The binder covers a mostly helical surface of a bacterial polymerase beta nucleotidyltransferase domain-containing protein, where small and hydrophobic side chains lie among charged ones, beside a strand and a loop.

Target sequence: MLKTELCRDDDLIIETLRGALPDLAAIYRFGSTATGQAGKDSDVDIAVLPAAPLDPTFRWTLQERLAVALHRSVDLVDLLQASTVMRMQVLESAILLFDGGPAARLRFETAACSGYARLNEERRAILDQVRREGTVYGR

The starting design is a three-helix minibinder of 88 residues: SEEEEEGRREFIKLAEKVLKMAEKEPLDLEKFKSIYKEVLKIRSKIKVLVEENKDDKEAEENLKDIYQEFSLLAKILKRQIDYLERQQ

Computed backbone of the complex, before any changes:
Amino acid sequence: MLKTELCRDDDLIIETLRGALPDLAAIYRFGSTATGQAGKDSDVDIAVLPAAPLDPTFRWTLQERLAVALHRSVDLVDLLQASTVMRMQVLESAILLFDGGPAARLRFETAACSGYARLNEERRAILDQVRREGTVYGR
Amino acid sequence: SEEEEEGRREFIKLAEKVLKMAEKEPLDLEKFKSIYKEVLKIRSKIKVLVEENKDDKEAEENLKDIYQEFSLLAKILKRQIDYLERQQ
């Protein structure tokens, strides 16, 4: 995909989502189109950090509007409702397309990172207990 | 271990600094760059510790997890830096 086409696609993404969602803290493009490994048939992975969790029907409607505008399949993720794993997948590869609230966005991003770190610490504590005591929990 | 605990303490310290900087507008690009460099430096030290602990699988795994956490923080900072540079 040419760089010029990606820039135009990003403008369409920003325009569409800002027009439909007031008070967005952030818009991201992530996945293969953000890492440079996308083919012509790759989905366009888009994530938003909205002011409130999106109604699922409305999120689906926005996803379809983006797909029509971009002439490609789109996966639209609401980061307020995403799992810890999905949040990490987004944050690992994401390009920030729009920053509507840097304080809120950075609070979200660092909290997601810290939540992942806390989960890893808890997992290790359980494993250490198993090694010391021979007890297995949560298997 | 003491290295694992220090790594986690440094992570929390740097993450809190990022949050504090985000509360004051305009965002200070040079401060984000400075923290980014510090994160990369610590991550490099952790990479050395991973190699030094290859014979202790538990320690190696814990240090790799900490390496990944610093990698995520580095990406957060890089994303902010790139966005601010585009605004210039």
């Amino acid at each position: 995909m040419l760089k010029t086409e990606l820039c135009r696609d990003d403008d369409l993404i920003i325009e569409t989502l800002r027009g439909a969602l007031p008070d967005l803290a952030a818009i991201y493009r992530f996945g293969s189109t953000a890492t440079g490994q996308a083919g012509k048939d790759s989905d366009v992975d888009i994530a938003v950090l909205p002011a409130a969790p999106l109604d699922p029907t409305f999120r689906w409607t926005l996803q379809e509007r983006l797909a029509v505008a971009l002439h490609r399949s789109v996966d639209l993720v609401d980061l307020l409702q995403a799992s810890t794993v999905m949040r990490m997948q987004v944050l690992e590869s994401a390009i920030l397309l729009f920053d509507g609230g840097p304080a809120a966005r950075l609070r979200f991003e660092t909290a997601a990172c810290s939540g992942y770190a806390r989960l890893n610490e808890e997992r290790r504590a359980i494993l250490d207990q198993v090694r010391r005591e021979g007890t297995v929990y949560g298997r | 271990s003491e290295e694992e605990e220090e790594g986690r303490r440094e992570f929390i310290k740097l993450a809190e600094k990022v949050l504090k900087m985000a509360e004051k507008e305009p965002l200070d690009l040079e401060k984000f760059k400075s923290i980014y460099k510090e994160v990369l430096k610590i991550r490099s030290k952790i990479k050395v510790l991973v190699e030094e602990n290859k014979d202790d699988k538990e320690a190696e795994e814990n240090l790799k997890d900490i390496y990944q956490e610093f990698s995520l923080l580095a990406k957060i900072l890089k994303r902010q830096i790139d966005y601010l540079e585009r605004q210039q």

All structures and binding effects described here are computed, and none is measured in a laboratory. Mutations always refer to the binder, and each candidate is built from and compared with the current lead, initially the starting design.

## Candidate 1

Q: What does I76D+Y83T do in helix 3?

A: Predicted affinity decreases sharply, and the binder cannot be placed reliably. I76 originally rests against target E109, T110 and C113, and Y83 against the target's strand. Burying aspartate beside a glutamate is probably costly, though losing the aromatic ring may also matter.

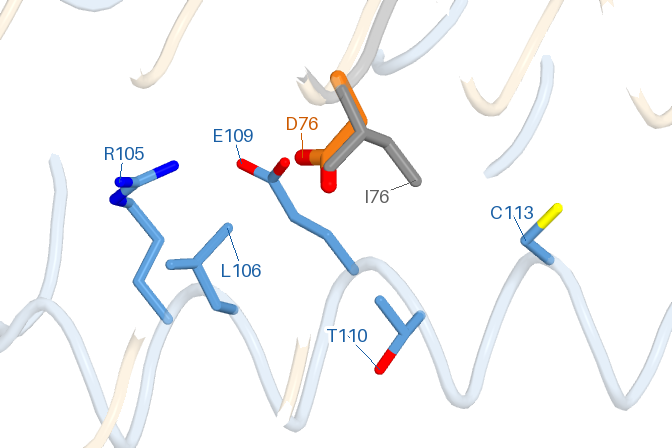
I76D laid onto the earlier pose near target E109, T110 and C113, with the old side chain gray, the new one orange and target residues blue. Only one of the repeated predictions is pictured each time, with dashes for its possible hydrogen bonds; some don't hold up in repeat predictions, and the text doesn't count them.

## Candidate 2

Q: How does D65N+E69M+K75I, removing charges from helix 3, fare?

A: Predicted binding is about the same. The salt bridge to target R124 and hydrogen bond to target E92 disappear. The pose shifts, and new packing by M69 and helix 1 may compensate.

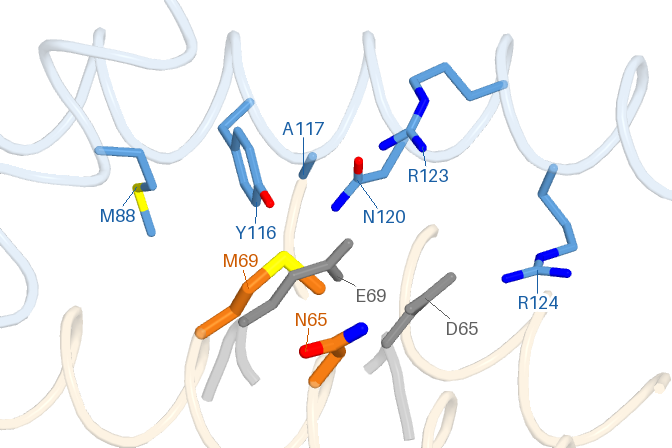
E69M and D65N near target Y116, A117 and R124.

## Candidate 3

Q: What follows from F32H+N62A+I76H, in helices 2 and 3?

A: Predicted binding is weaker. H32 nearly loses hold of target L106, and A62 cannot keep the hydrogen bond to target R124. H76 forms hydrogen bonds to target E109 and T110 but leaves C113. New polar contacts apparently do not repay these losses.

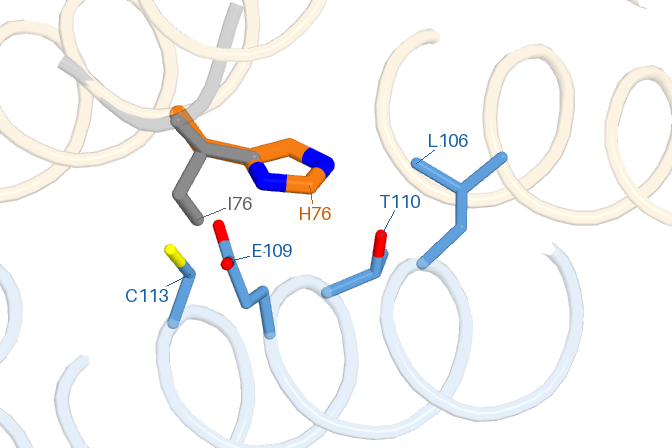
I76H among target L106, E109, T110 and C113.

## Candidate 4

Q: What happens when two leucines change, in L19F+L73A?

A: Predicted affinity decreases. In helix 1, L19 lies against target R107 and T110, whereas F19 keeps only T110. Position 73 just grazes the target either way, so any cost of alanine may lie in the binder's own packing.

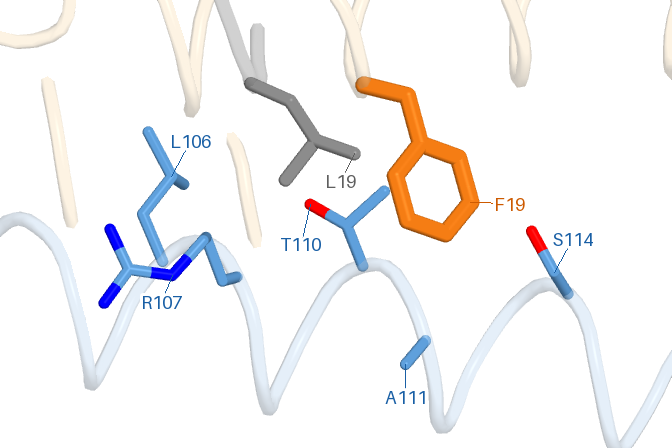
L19F beside target R107 and T110.

## Candidate 5

Q: Where does V18W+E25Q+E69R take the design?

A: Predicted binding is much weaker. Position 18 trades target L106 for T110 and C113, position 69 moves from target A117 to N120, and loop position 25 stays peripheral. Bulky tryptophan may drive the accompanying shift in pose, which costs binder F11 and A22 their packing.

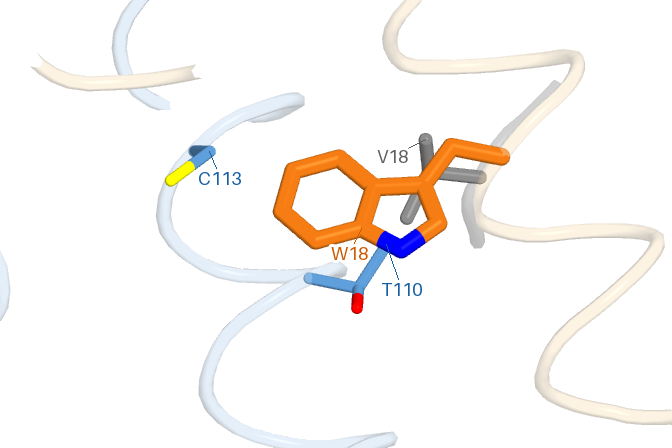
V18W near target T110 and C113, with the old binder laid onto the new pose.

## Candidate 6

Q: And N62E+K75H+Q80E, all along helix 3?

A: Predicted affinity decreases. E80 gains a salt bridge to target R105, but positions 62 and 75 give up hydrogen bonds to target R124 and E92. A charge pair competes with water and may be worth less than it appears.

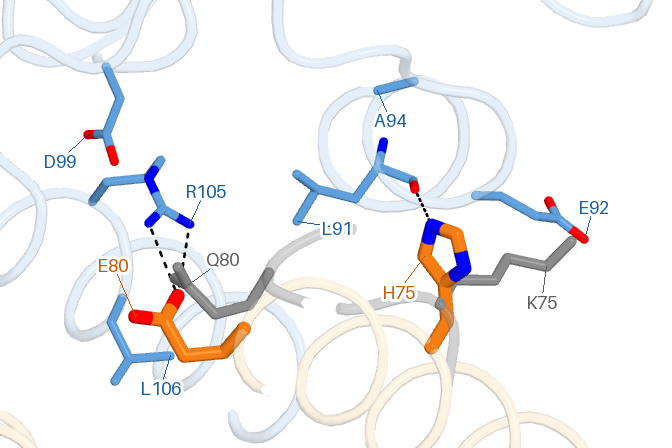
Q80E and K75H near target E92, R105 and L106.

## Candidate 7

Q: What comes of V18E+L27F, in helix 1 and the following loop?

A: Predicted binding is far weaker. The binder adopts a different pose: these positions leave target L106 and P102, and both land by target R118. A charge at position 18 plausibly suits the original hydrophobic patch poorly.

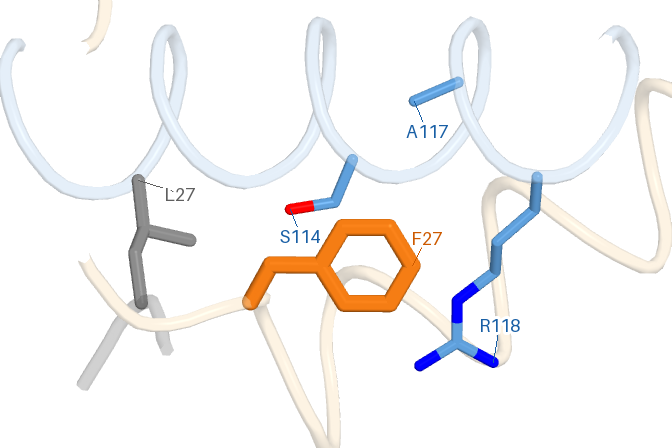
L27F near target S114, A117 and R118, with the old binder laid onto the new pose.

## Candidate 8

Q: What is the effect of R8A+E25Q+R86A?

A: Predicted affinity is essentially unchanged. The alanines remove a salt bridge to target E121 and a hydrogen bond to the backbone of target L96, while Q25 only brushes the surface. These outlying contacts seem dispensable.

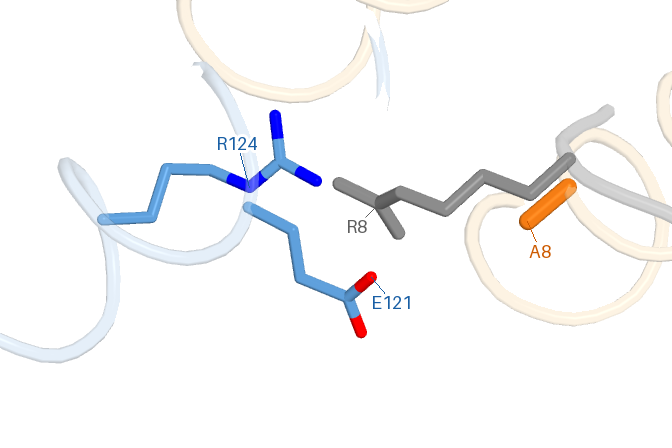
R8A opposite target E121 and R124.

## Candidate 9

Q: How does the design respond to R8K+A22Y in helix 1?

A: Predicted affinity decreases greatly. K8 loses target E121. Y22 still meets target L106, but the pose shifts and binder F32 loses that same leucine. Since removing R8 is tolerated in candidate 8, crowding by tyrosine is the likelier cause.

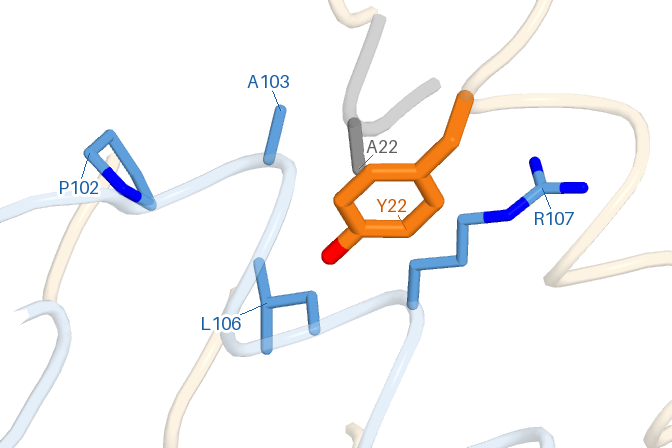
A22Y beside target A103, L106 and R107.

## Candidate 10

Q: What about V18D+R86F, in helices 1 and 3?

A: Predicted binding is much weaker, with no dependable pose. Position 86 has already tolerated alanine, so suspicion falls on placing a charge where valine meets target L106, although phenylalanine could contribute.

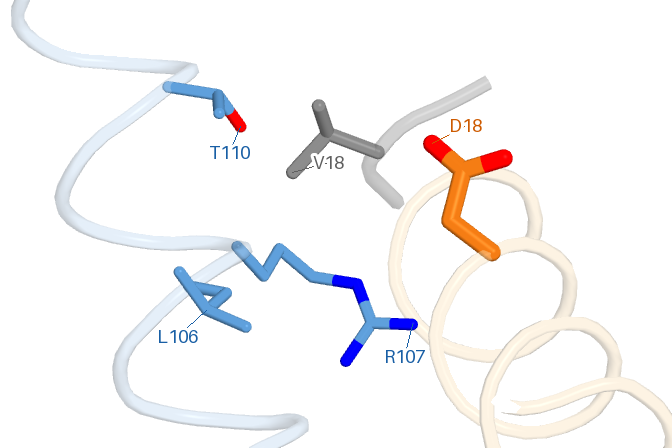
V18D laid onto the earlier pose near target L106, R107 and T110.

## Candidate 11

Q: How does A15H+R79L compare?

A: Predicted affinity holds roughly level. L79 touches target A94 and I95 but lacks arginine's backbone hydrogen bonds and its salt bridge to target E109. In helix 1, H15 adds a hydrogen bond to target T110, perhaps balancing the loss.

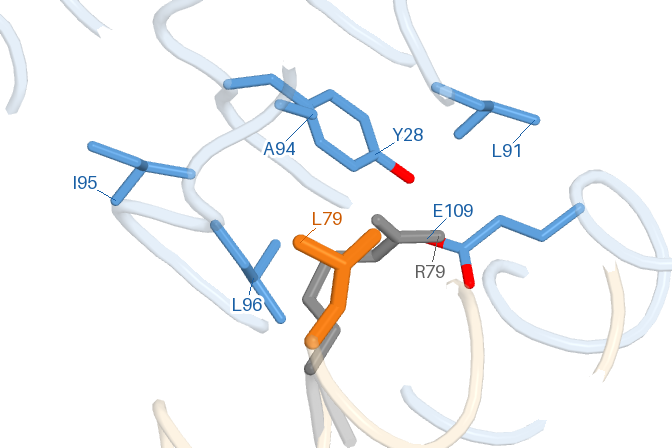
R79L near target A94, I95 and E109.

## Candidate 12

Q: What does I12R+R79Y do?

A: Predicted affinity increases, and this becomes the current lead. Where I12 has no lasting contact, R12 reaches from helix 1 to form a salt bridge with target E121. Y79 loses the pairing with target E109 but keeps contact with target L96 and the A94 backbone. Binder K75 also gains hydrogen bonds to the target backbone. Either mutation could be responsible.

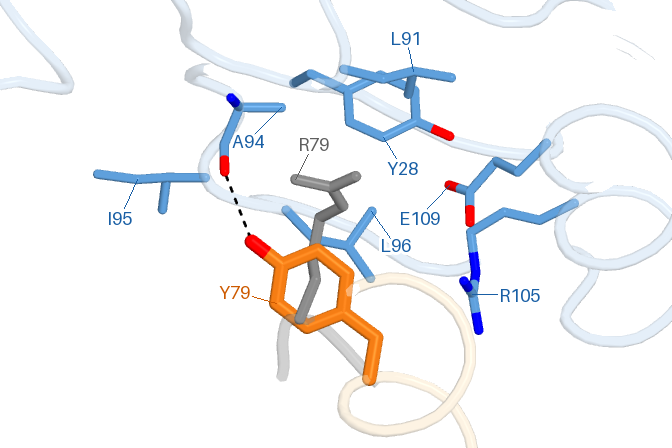
R79Y near target A94, L96 and E109.

## Candidate 13

Q: What follows from V18L+Y79R+Q80Y?

A: Predicted binding is stronger, making this the current lead, with R12 retained. L18 packs against target T110, and the restored R79 pairs with target E109 again. Y80 exchanges a hydrogen bond to target R105 for packing on P102 and L106, nonpolar surfaces that should suit an aromatic ring. The individual contributions cannot be separated.

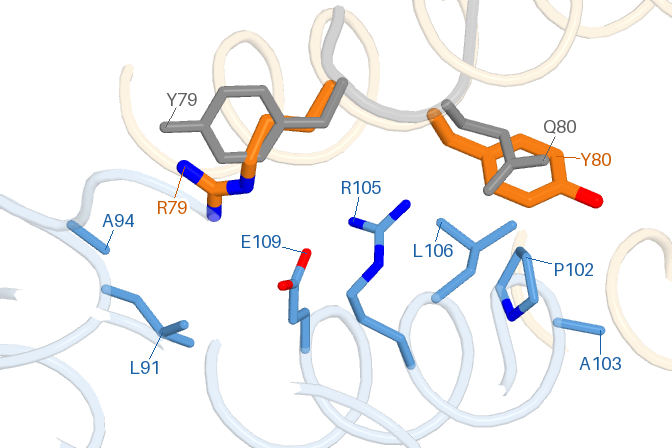
Y79R and Q80Y near target P102, R105, L106 and E109.

## Candidate 14

Q: How does L19I+E69M fare?

A: Predicted affinity decreases steeply. I19 touches target T110 and A111 but loses R107, while M69 keeps target A117 without glutamate's hydrogen bond to N120. Isoleucine branches nearer the backbone than leucine, which may limit its reach here.

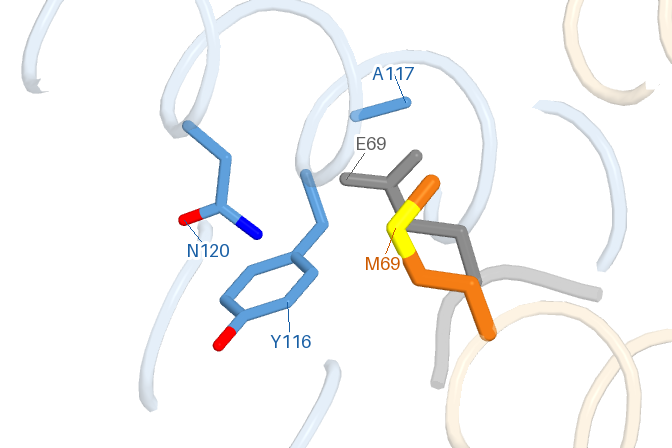
E69M beside target Y116, A117 and N120.

## Candidate 15

Q: What happens with Y36R+K75I, in helices 2 and 3?

A: Predicted binding stays much the same despite a shifted pose, and the current lead stands. Neither residue at position 36 steadily engages the target. I75 replaces a hydrogen bond to target E92 with packing, apparently an even trade.

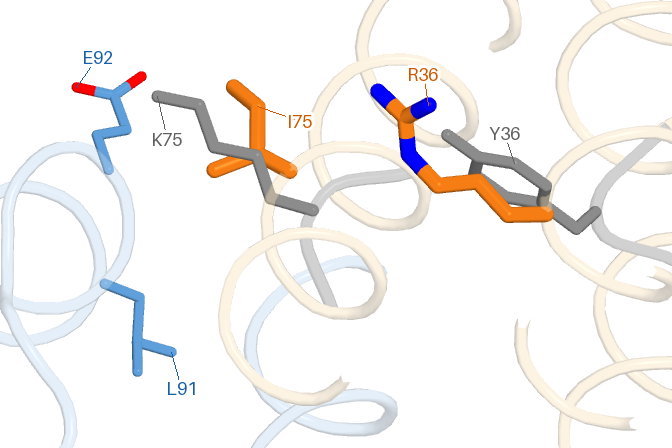
K75I and Y36R, shown with target L91 and E92.

## Candidate 16

Q: What do the polar replacements L19Q+L73T bring?

A: Predicted binding is far weaker. Q19 hydrogen-bonds to target T110 but gives up leucine's packing there and on R107, suggesting that this site prefers nonpolar contact. T73 remains marginal to the interface, though threonine could unsettle its helix.

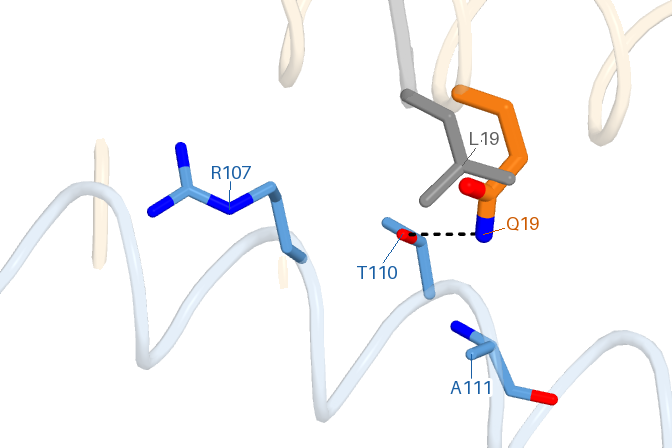
L19Q near target R107, T110 and A111.

## Candidate 17

Q: What results from L19I+S34E+L72F, one mutation per helix?

A: Predicted affinity decreases. I19 again loses target R107, and E34 makes no lasting contact. F72 keeps target M88 and E92 but exchanges C113 for Y116. Either packing change could account for the decline.

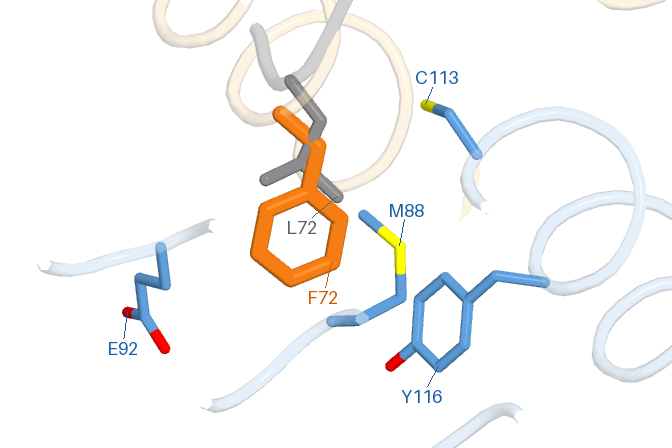
L72F among target M88, E92, C113 and Y116.

## What the predictions favor

The best design is candidate 13, which differs from the start by I12R+V18L+Q80Y and has much stronger predicted binding.

Final sequence: SEEEEEGRREFRKLAEKLLKMAEKEPLDLEKFKSIYKEVLKIRSKIKVLVEENKDDKEAEENLKDIYQEFSLLAKILKRYIDYLERQQ

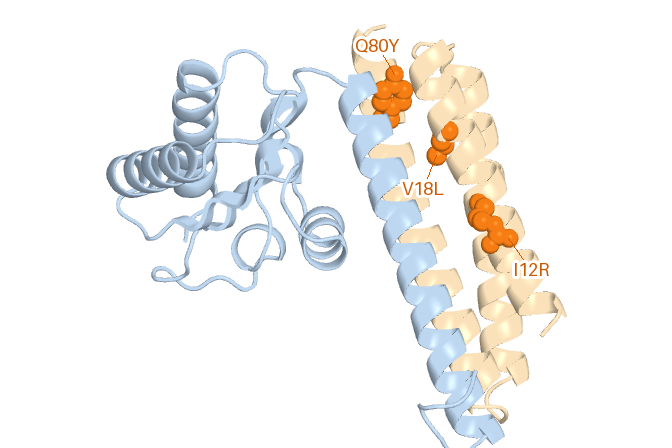
The final complex, with the target pale blue, the binder pale orange and side chains that differ from the start as orange spheres.

The predictions favor a hydrophobic center against the target helix running from P102 to A117. The binder supplies leucines at 18, 19 and 72, a small alanine at 22, isoleucine at 76, and aromatic rings at 11, 32 and 80. Around them, binder R12, D65 and R79 pair with target E121, R124 and E109 respectively, and binder E69 hydrogen-bonds to target N120. Binder positions 8, 75, 79 and 86 appear more forgiving.

Because mutations come in groups, the preferences of single positions remain inferences. The predictions argue against acidic residues at binder positions 18 and 76, large rings at 18 and 22, and replacing L19, whose every tested substitute loses target R107. Polar contacts appear most useful when they add to the central packing and leave it intact.